# Mutating a minibinder against ribonuclease VapC

The target was ribonuclease VapC from Chromatiaceae.

Target sequence: MSAQRRGRQSYVSDISLIDANVILRYLLADHPELHLRSKTILDAVRTDGRRVLIPESVLAECVYVMQRIYQVPRAEIASKLAILLGFPGVTGEGLPILRQSLAIYADTNLSFVDTLIAAHAAARQQPVETFDKGLRRYLDLQLKSDV

Starting minibinder: SISELFEEAMRLADNREDREIIKRVYKSLLRAYERGEPLSAATREGVKELLKIIRRIIARSPDPDEVYRIFIRIMRFIDELEQ

All structures and binding outcomes described here were computed, and none was measured.

## Step 1: p.Ala59Ser

The predicted effect of p.Ala59Ser on binding was neutral. Ala59, in the binder's third helix, only grazed the target's loop residues Asp30 and His31, and serine did the same. The added hydroxyl apparently found no partner, and the starting design remained the running best.

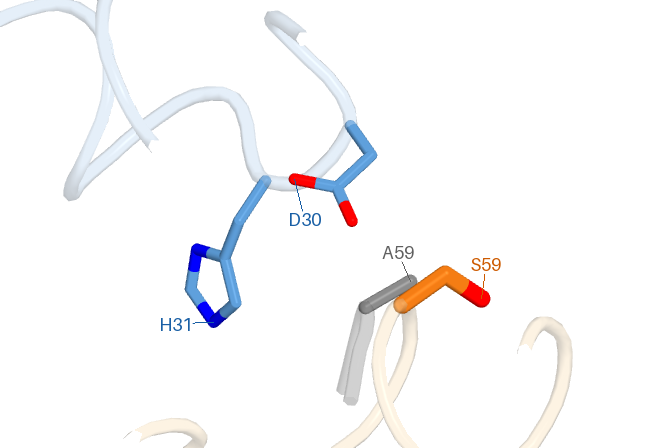
Close-up of p.Ala59Ser near target Asp30 and His31, with the old side chain in gray, the new one in orange and target residues in blue. Only one of the repeated predictions is pictured each time, with dashes for its possible hydrogen bonds; the text counts only contacts that most of the models share.

## Step 2: p.Ile54Lys

As a result of p.Ile54Lys, much predicted affinity was lost. Ile54, also in helix 3, had lightly touched target Ile69, whereas the lysine variant could not be placed reliably on the target. So faint a contact hardly explained the loss. Perhaps the charge was poorly tolerated beside a hydrophobic surface, or isoleucine supported the binder's own fold.

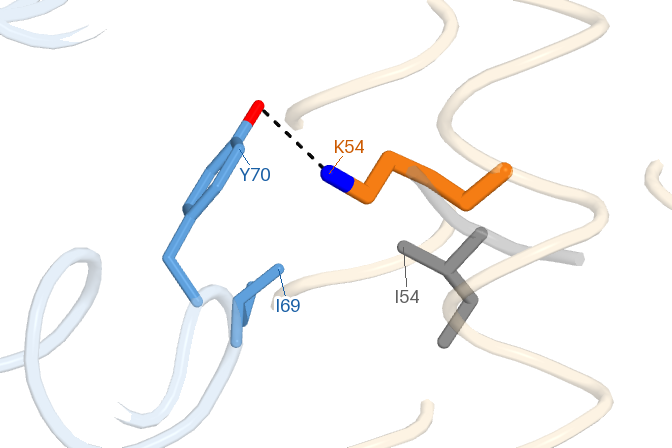
Close-up of p.Ile54Lys with target Ile69 and Tyr70.

## Step 3: p.Lys48Gln

Once p.Lys48Gln was made, the binder was predicted to grip the target more tightly. Lys48 in helix 3 had made no consistent contact, but glutamine formed a hydrogen bond to target Gln71. An amide can both donate and accept hydrogen bonds, which probably suited this partner. Although binder Met75 lost its contact with target Tyr64, the variant became the running best.

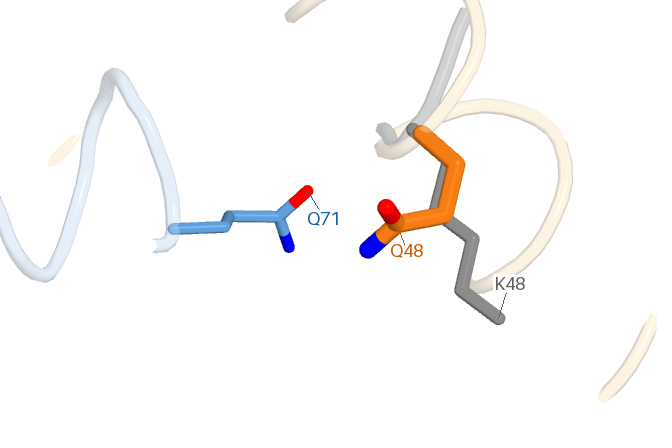
Close-up of p.Lys48Gln with target Gln71.

## Step 4: p.Leu51Phe

The p.Leu51Phe variant was predicted to be far less able to bind. Leu51 in helix 3 had rested against target Ile69 and Gln71, and phenylalanine kept only Gln71. Binder Met75 regained target Tyr64, but that did not compensate. The flat, rigid ring seemed to fit beside Ile69 less well than the branched leucine, which was retained.

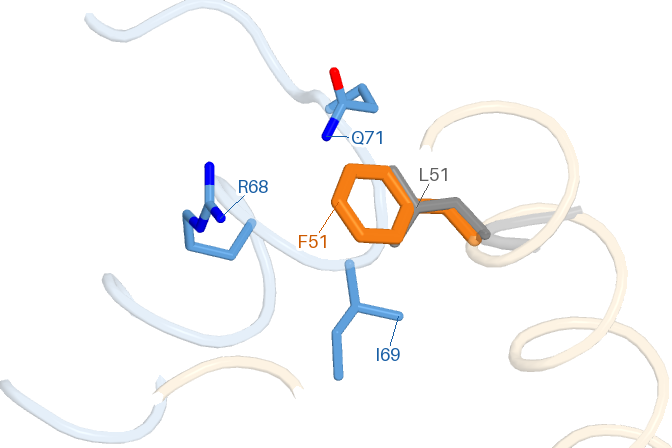
Close-up of p.Leu51Phe with target Arg68, Ile69 and Gln71.

## Step 5: p.Ile72Ala

The computed verdict on p.Ile72Ala was unfavorable. Ile72, in the binder's fourth helix, had nestled against target Tyr64 and Val65, while alanine only brushed Tyr64. A lone methyl group was probably too short to cover this hydrophobic patch, and isoleucine stayed.

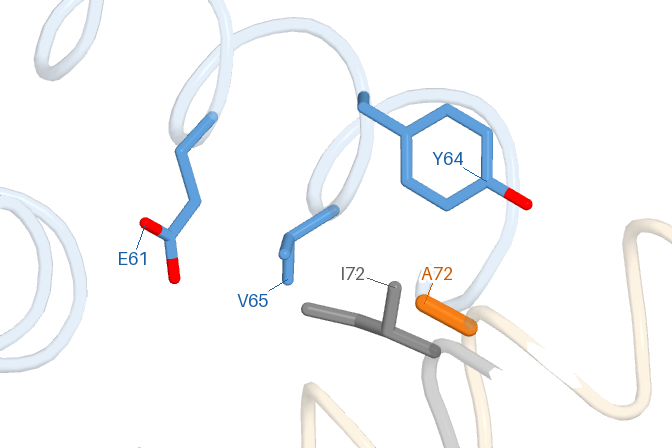
Close-up of p.Ile72Ala with target Glu61, Tyr64 and Val65.

## Step 6: p.Ile58Gln + p.Met75Tyr

With p.Ile58Gln + p.Met75Tyr, predicted affinity fell sharply. Ile58 in helix 3 had skimmed target Arg25, Asp30, His31, Ile69 and Tyr70, and Met75 in helix 4 had lain against target Arg68. No dependable binding arrangement emerged for the variant. One mutation made a hydrophobic position polar and the other replaced a flexible chain with a bulky ring, so either could have been responsible. Neither was kept.

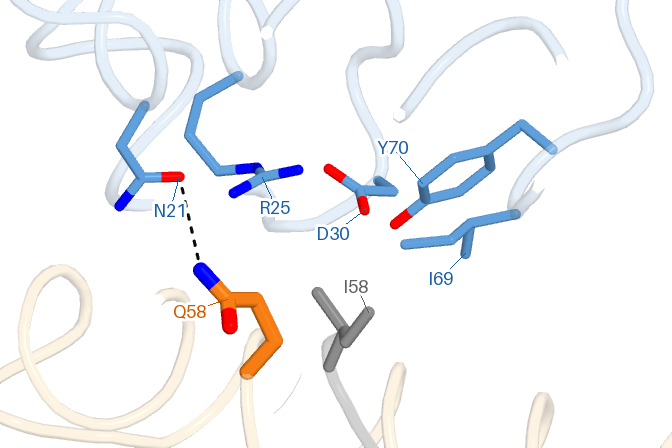
Close-up of p.Ile58Gln with target Asn21, Arg25, Asp30, Ile69 and Tyr70.

## Step 7: p.Phe71Glu + p.Asp79Arg

Carrying p.Phe71Glu + p.Asp79Arg, the binder was expected to hold the target far more loosely, and its position on the target became uncertain. In helix 4, Phe71 had just reached target Ile69, while Asp79 had made a hydrogen bond to target Tyr64 and a salt bridge to target Arg68.

Arginine would have set one positive charge against another, and glutamate might have disturbed hydrophobic packing within the binder. Their effects could not be separated, and both were discarded.

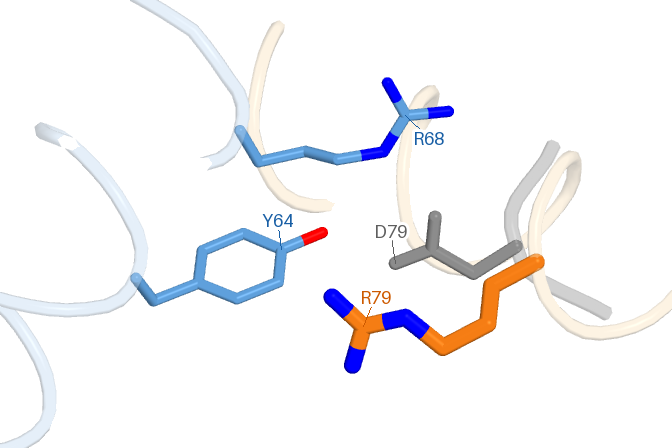
Close-up of p.Asp79Arg with target Tyr64 and Arg68, the variant laid onto the earlier design's pose.

## Step 8: p.Ala59Ile

The p.Ala59Ile mutation was predicted to leave the binder less able to bind. Where alanine had grazed target Asp30 and His31, isoleucine pressed against Asp30. Covering a carboxylate with hydrocarbon can displace water without replacing its hydrogen bonds. Together with the neutral serine result, this suggested that the position preferred a small residue, and alanine stayed.

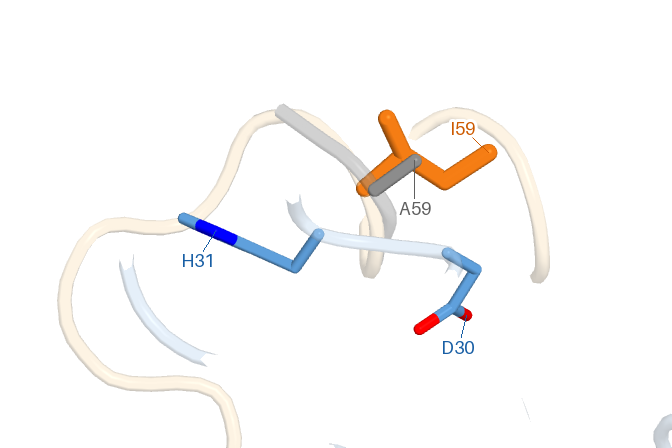
Close-up of p.Ala59Ile with target Asp30 and His31.

## Step 9: p.Asp65Gly + p.Arg76Tyr

The predicted effect of p.Asp65Gly + p.Arg76Tyr was strongly favorable. Asp65 in helix 4 had touched and hydrogen-bonded to target Asn21, but it also sat near the like charge of target Asp19. Glycine removed that charge and kept only a faint contact with Asn21. Farther along the helix, Tyr76 lay against target Tyr64, as arginine had, and binder Pro64 gained a contact with target Arg25.

Relief of repulsion and better aromatic packing were both plausible causes, which this step could not distinguish. The double mutant became the running best.

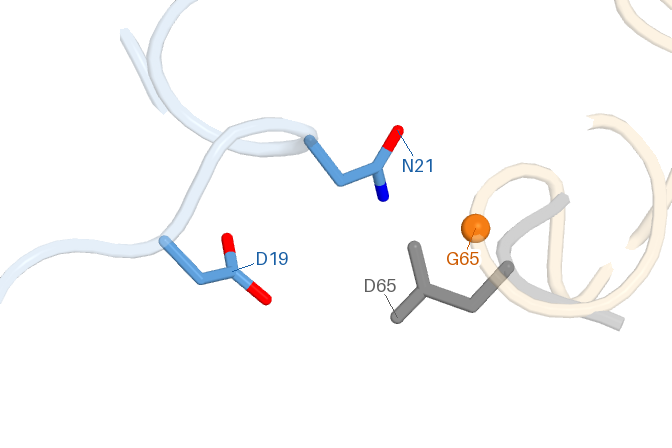
Close-up of p.Asp65Gly with target Asp19 and Asn21.

## Step 10: p.Tyr68Leu

As a result of p.Tyr68Leu, predicted affinity was gained. Tyr68 in helix 4 had contacted target Asn21, Leu24, Glu61 and Val65, with hydrogen bonds to the Asn21 backbone and to Glu61. Leucine kept only Val65. Elsewhere, binder Ile58 settled against target Tyr70, and binder Met75 against target Ile69.

The local contacts alone did not explain the improvement. The smaller side chain may have let both helices seat more comfortably, outweighing the lost hydrogen bonds. This variant became the running best.

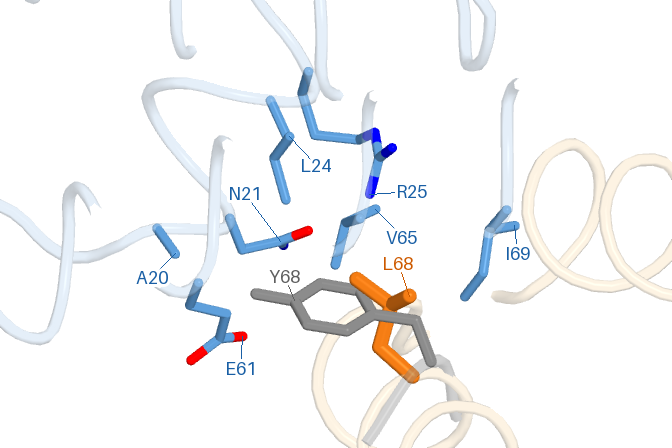
Close-up of p.Tyr68Leu with target residues including Asn21, Leu24, Glu61 and Val65.

## Step 11: p.Ser61Glu

Once p.Ser61Glu was made, the modelled grip was far looser. Ser61, in the loop between binder helices 3 and 4, had formed a backbone hydrogen bond to target His31. With glutamate, that bond went to target Arg25 instead. Binder Ile58 also made a backbone bond to Arg25 and traded target Tyr70 for Ile69, binder Ile54 closed on Ile69, and binder Pro64 lost target Leu34.

The larger, charged residue seemed to have shifted this end of the binder into a poorer fit despite the new contacts. Serine was retained.

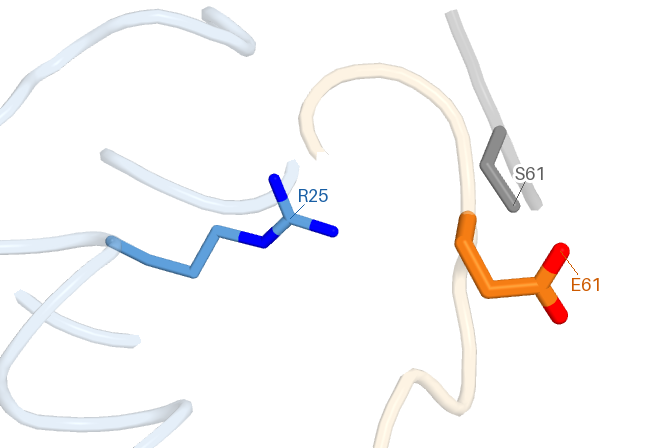
Close-up of p.Ser61Glu with target Arg25.

## Step 12: p.Arg55Glu + p.Ile58Gly

The p.Arg55Glu + p.Ile58Gly variant was predicted to be much less able to bind, and it had no well-defined placement. Arg55 in helix 3 had hydrogen-bonded to the backbone of target Ile69 and lain along Ile69 and Tyr70, while Ile58 had also leaned on Tyr70.

A glutamate side chain cannot normally donate a hydrogen bond to a backbone carbonyl, and glycine offers no side chain and tends to loosen a helix. Either could have contributed, and neither was carried forward.

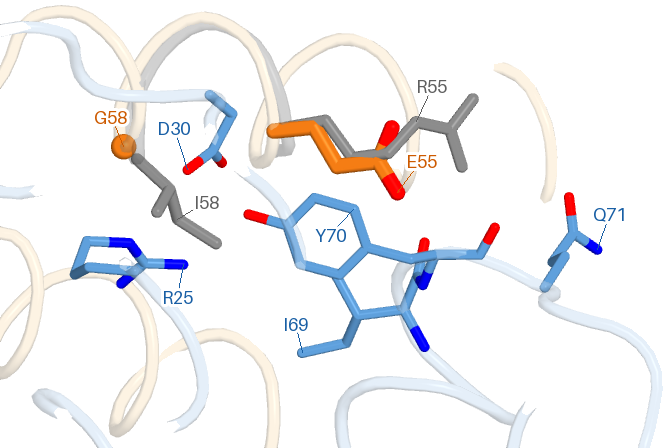
Close-up of p.Arg55Glu + p.Ile58Gly with target Arg25, Asp30, Ile69, Tyr70 and Gln71, the variant laid onto the earlier design's pose.

## Step 13: p.Ile72Ala

Evaluated on the updated running best, p.Ile72Ala again drew an unfavorable prediction. Ile72 now met target Glu61, Tyr64 and Val65, whereas alanine kept only a slight touch on Tyr64. Binder Asp79 also lost its hydrogen bond to that tyrosine. The same result in two backgrounds supported a need for hydrophobic bulk here.

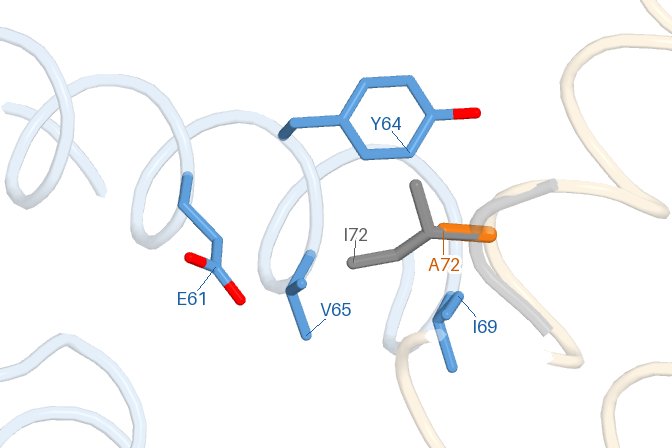
Close-up of p.Ile72Ala with target Glu61, Tyr64, Val65 and Ile69.

## Step 14: p.Leu51Met

With p.Leu51Met, predicted affinity was lost. Leucine's firm contacts with target Ile69 and Gln71 gave way to glancing ones with Arg68, Ile69 and Gln71, and binder Asp79 no longer rested against target Arg68. Methionine and phenylalanine had both weakened the Ile69 contact, suggesting that leucine's shape mattered as well as its hydrophobicity. Leucine stayed.

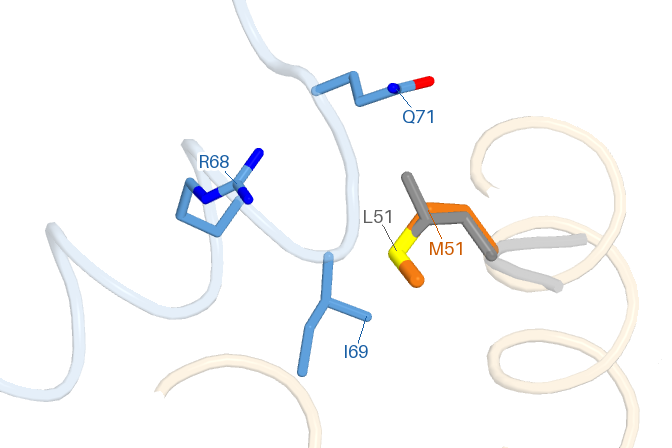
Close-up of p.Leu51Met with target Arg68, Ile69 and Gln71.

## Step 15: p.Tyr76Arg

After the reversion p.Tyr76Arg, the binder was expected to grip about as tightly as the running best. Arginine lay against target Tyr64, as tyrosine had, and added a backbone hydrogen bond to it, while binder Asp79 lost its close packing with target Arg68.

Because position 76 accepted either residue, p.Asp65Gly was the likelier source of the gain in step 9, although the background had since changed at binder position 68. The running best kept Tyr76.

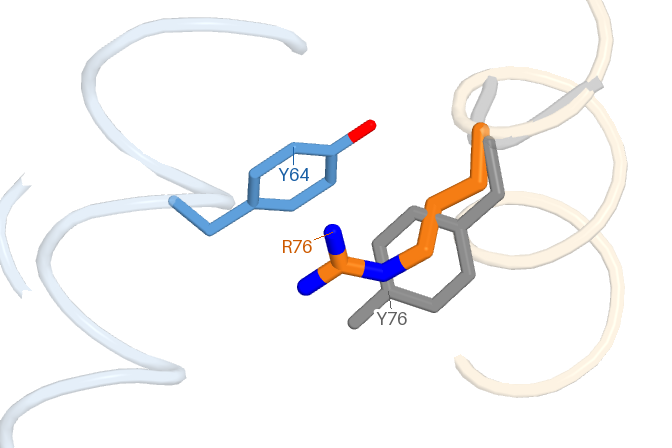
Close-up of p.Tyr76Arg with target Tyr64.

## Step 16: p.Asp79Trp

The p.Asp79Trp mutation left the binder far less able to bind in the prediction. Tryptophan still touched target Arg68 but gave up aspartate's salt bridge to it and the hydrogen bond to target Tyr64. Binder Met75 lost Arg68, and a new backbone hydrogen bond from binder Tyr76 to target Tyr64 did not make up the difference. In line with step 7, this site appeared to favor a compact acidic residue, and Asp79 was retained.

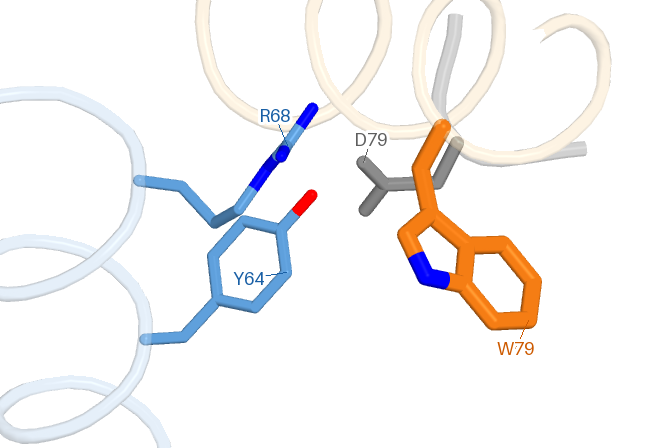
Close-up of p.Asp79Trp with target Tyr64 and Arg68.

## Step 17: p.Gly65Ile + p.Ile78Arg

The computed verdict on p.Gly65Ile + p.Ile78Arg was strongly unfavorable. Ile65 pressed on target Asn21, which glycine had only skimmed. At position 78 in helix 4, a light contact with target Arg68 was replaced by a nearby like charge. Binder Pro64 lost target Arg25, and binder Met75 lost target Arg68 and Ile69. Crowding, repulsion or both may have displaced the helix, and neither mutation was kept.

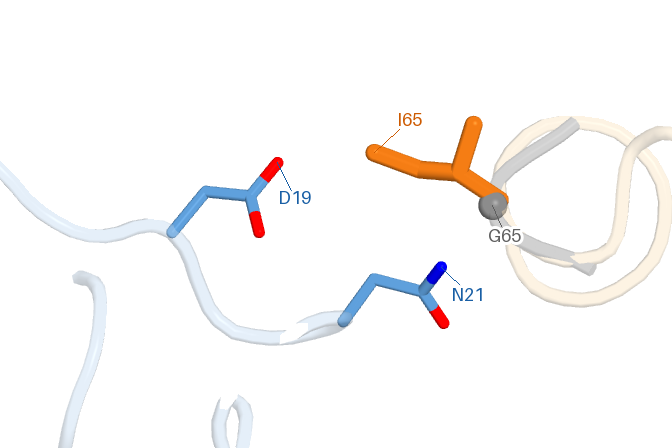
Close-up of p.Gly65Ile with target Asp19 and Asn21.

## The final design

The best design overall came from step 10 and carried p.Lys48Gln + p.Asp65Gly + p.Tyr68Leu + p.Arg76Tyr. It was predicted to bind far better than the starting design, with a confidently modelled interface.

Final sequence: SISELFEEAMRLADNREDREIIKRVYKSLLRAYERGEPLSAATREGVQELLKIIRRIIARSPDPGEVLRIFIRIMYFIDELEQ

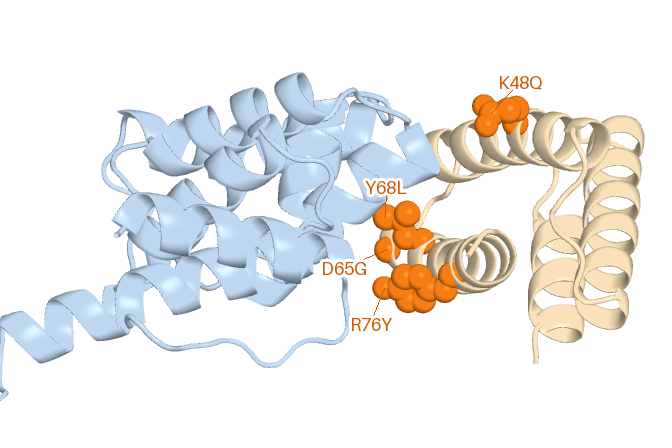
The whole final complex, with the target in pale blue, the binder in pale orange and side chains that differ from the start as orange spheres.

## What this target wants from a binder

The predictions favored well-fitted hydrophobic side chains over target Tyr64, Val65, Ile69 and Tyr70. On the binder, that meant leucine at 51 and 68 and isoleucine at 72, supported by Ile58 and Met75, neither of which was changed alone. Position 76 accepted either tyrosine or arginine against target Tyr64.

Around this patch, they favored matched polar partners: binder Gln48 for target Gln71, and binder Asp79 for target Tyr64 and Arg68. Binder Glu82 also formed a salt bridge with Arg68, and binder Arg55 bonded to the target's Ile69 backbone, though their individual contributions were not isolated. Near target Asp19, Asn21, Asp30 and His31, small uncharged binder residues fared best: alanine or serine at 59, serine at 61 and probably glycine at 65. Binder Pro64 sat against target Arg25 and Leu34.

The predictions argued against trimming binder Ile72, replacing Leu51 with phenylalanine or methionine, and putting lysine at 54, isoleucine at 59, glutamate at 61 or tryptophan at 79. More tentatively, since the evidence came from paired mutations, they disfavored negative charge near target Asp19 and positive charge near target Arg68. Throughout, they favored shape and charge that suited the site over simply adding contacts.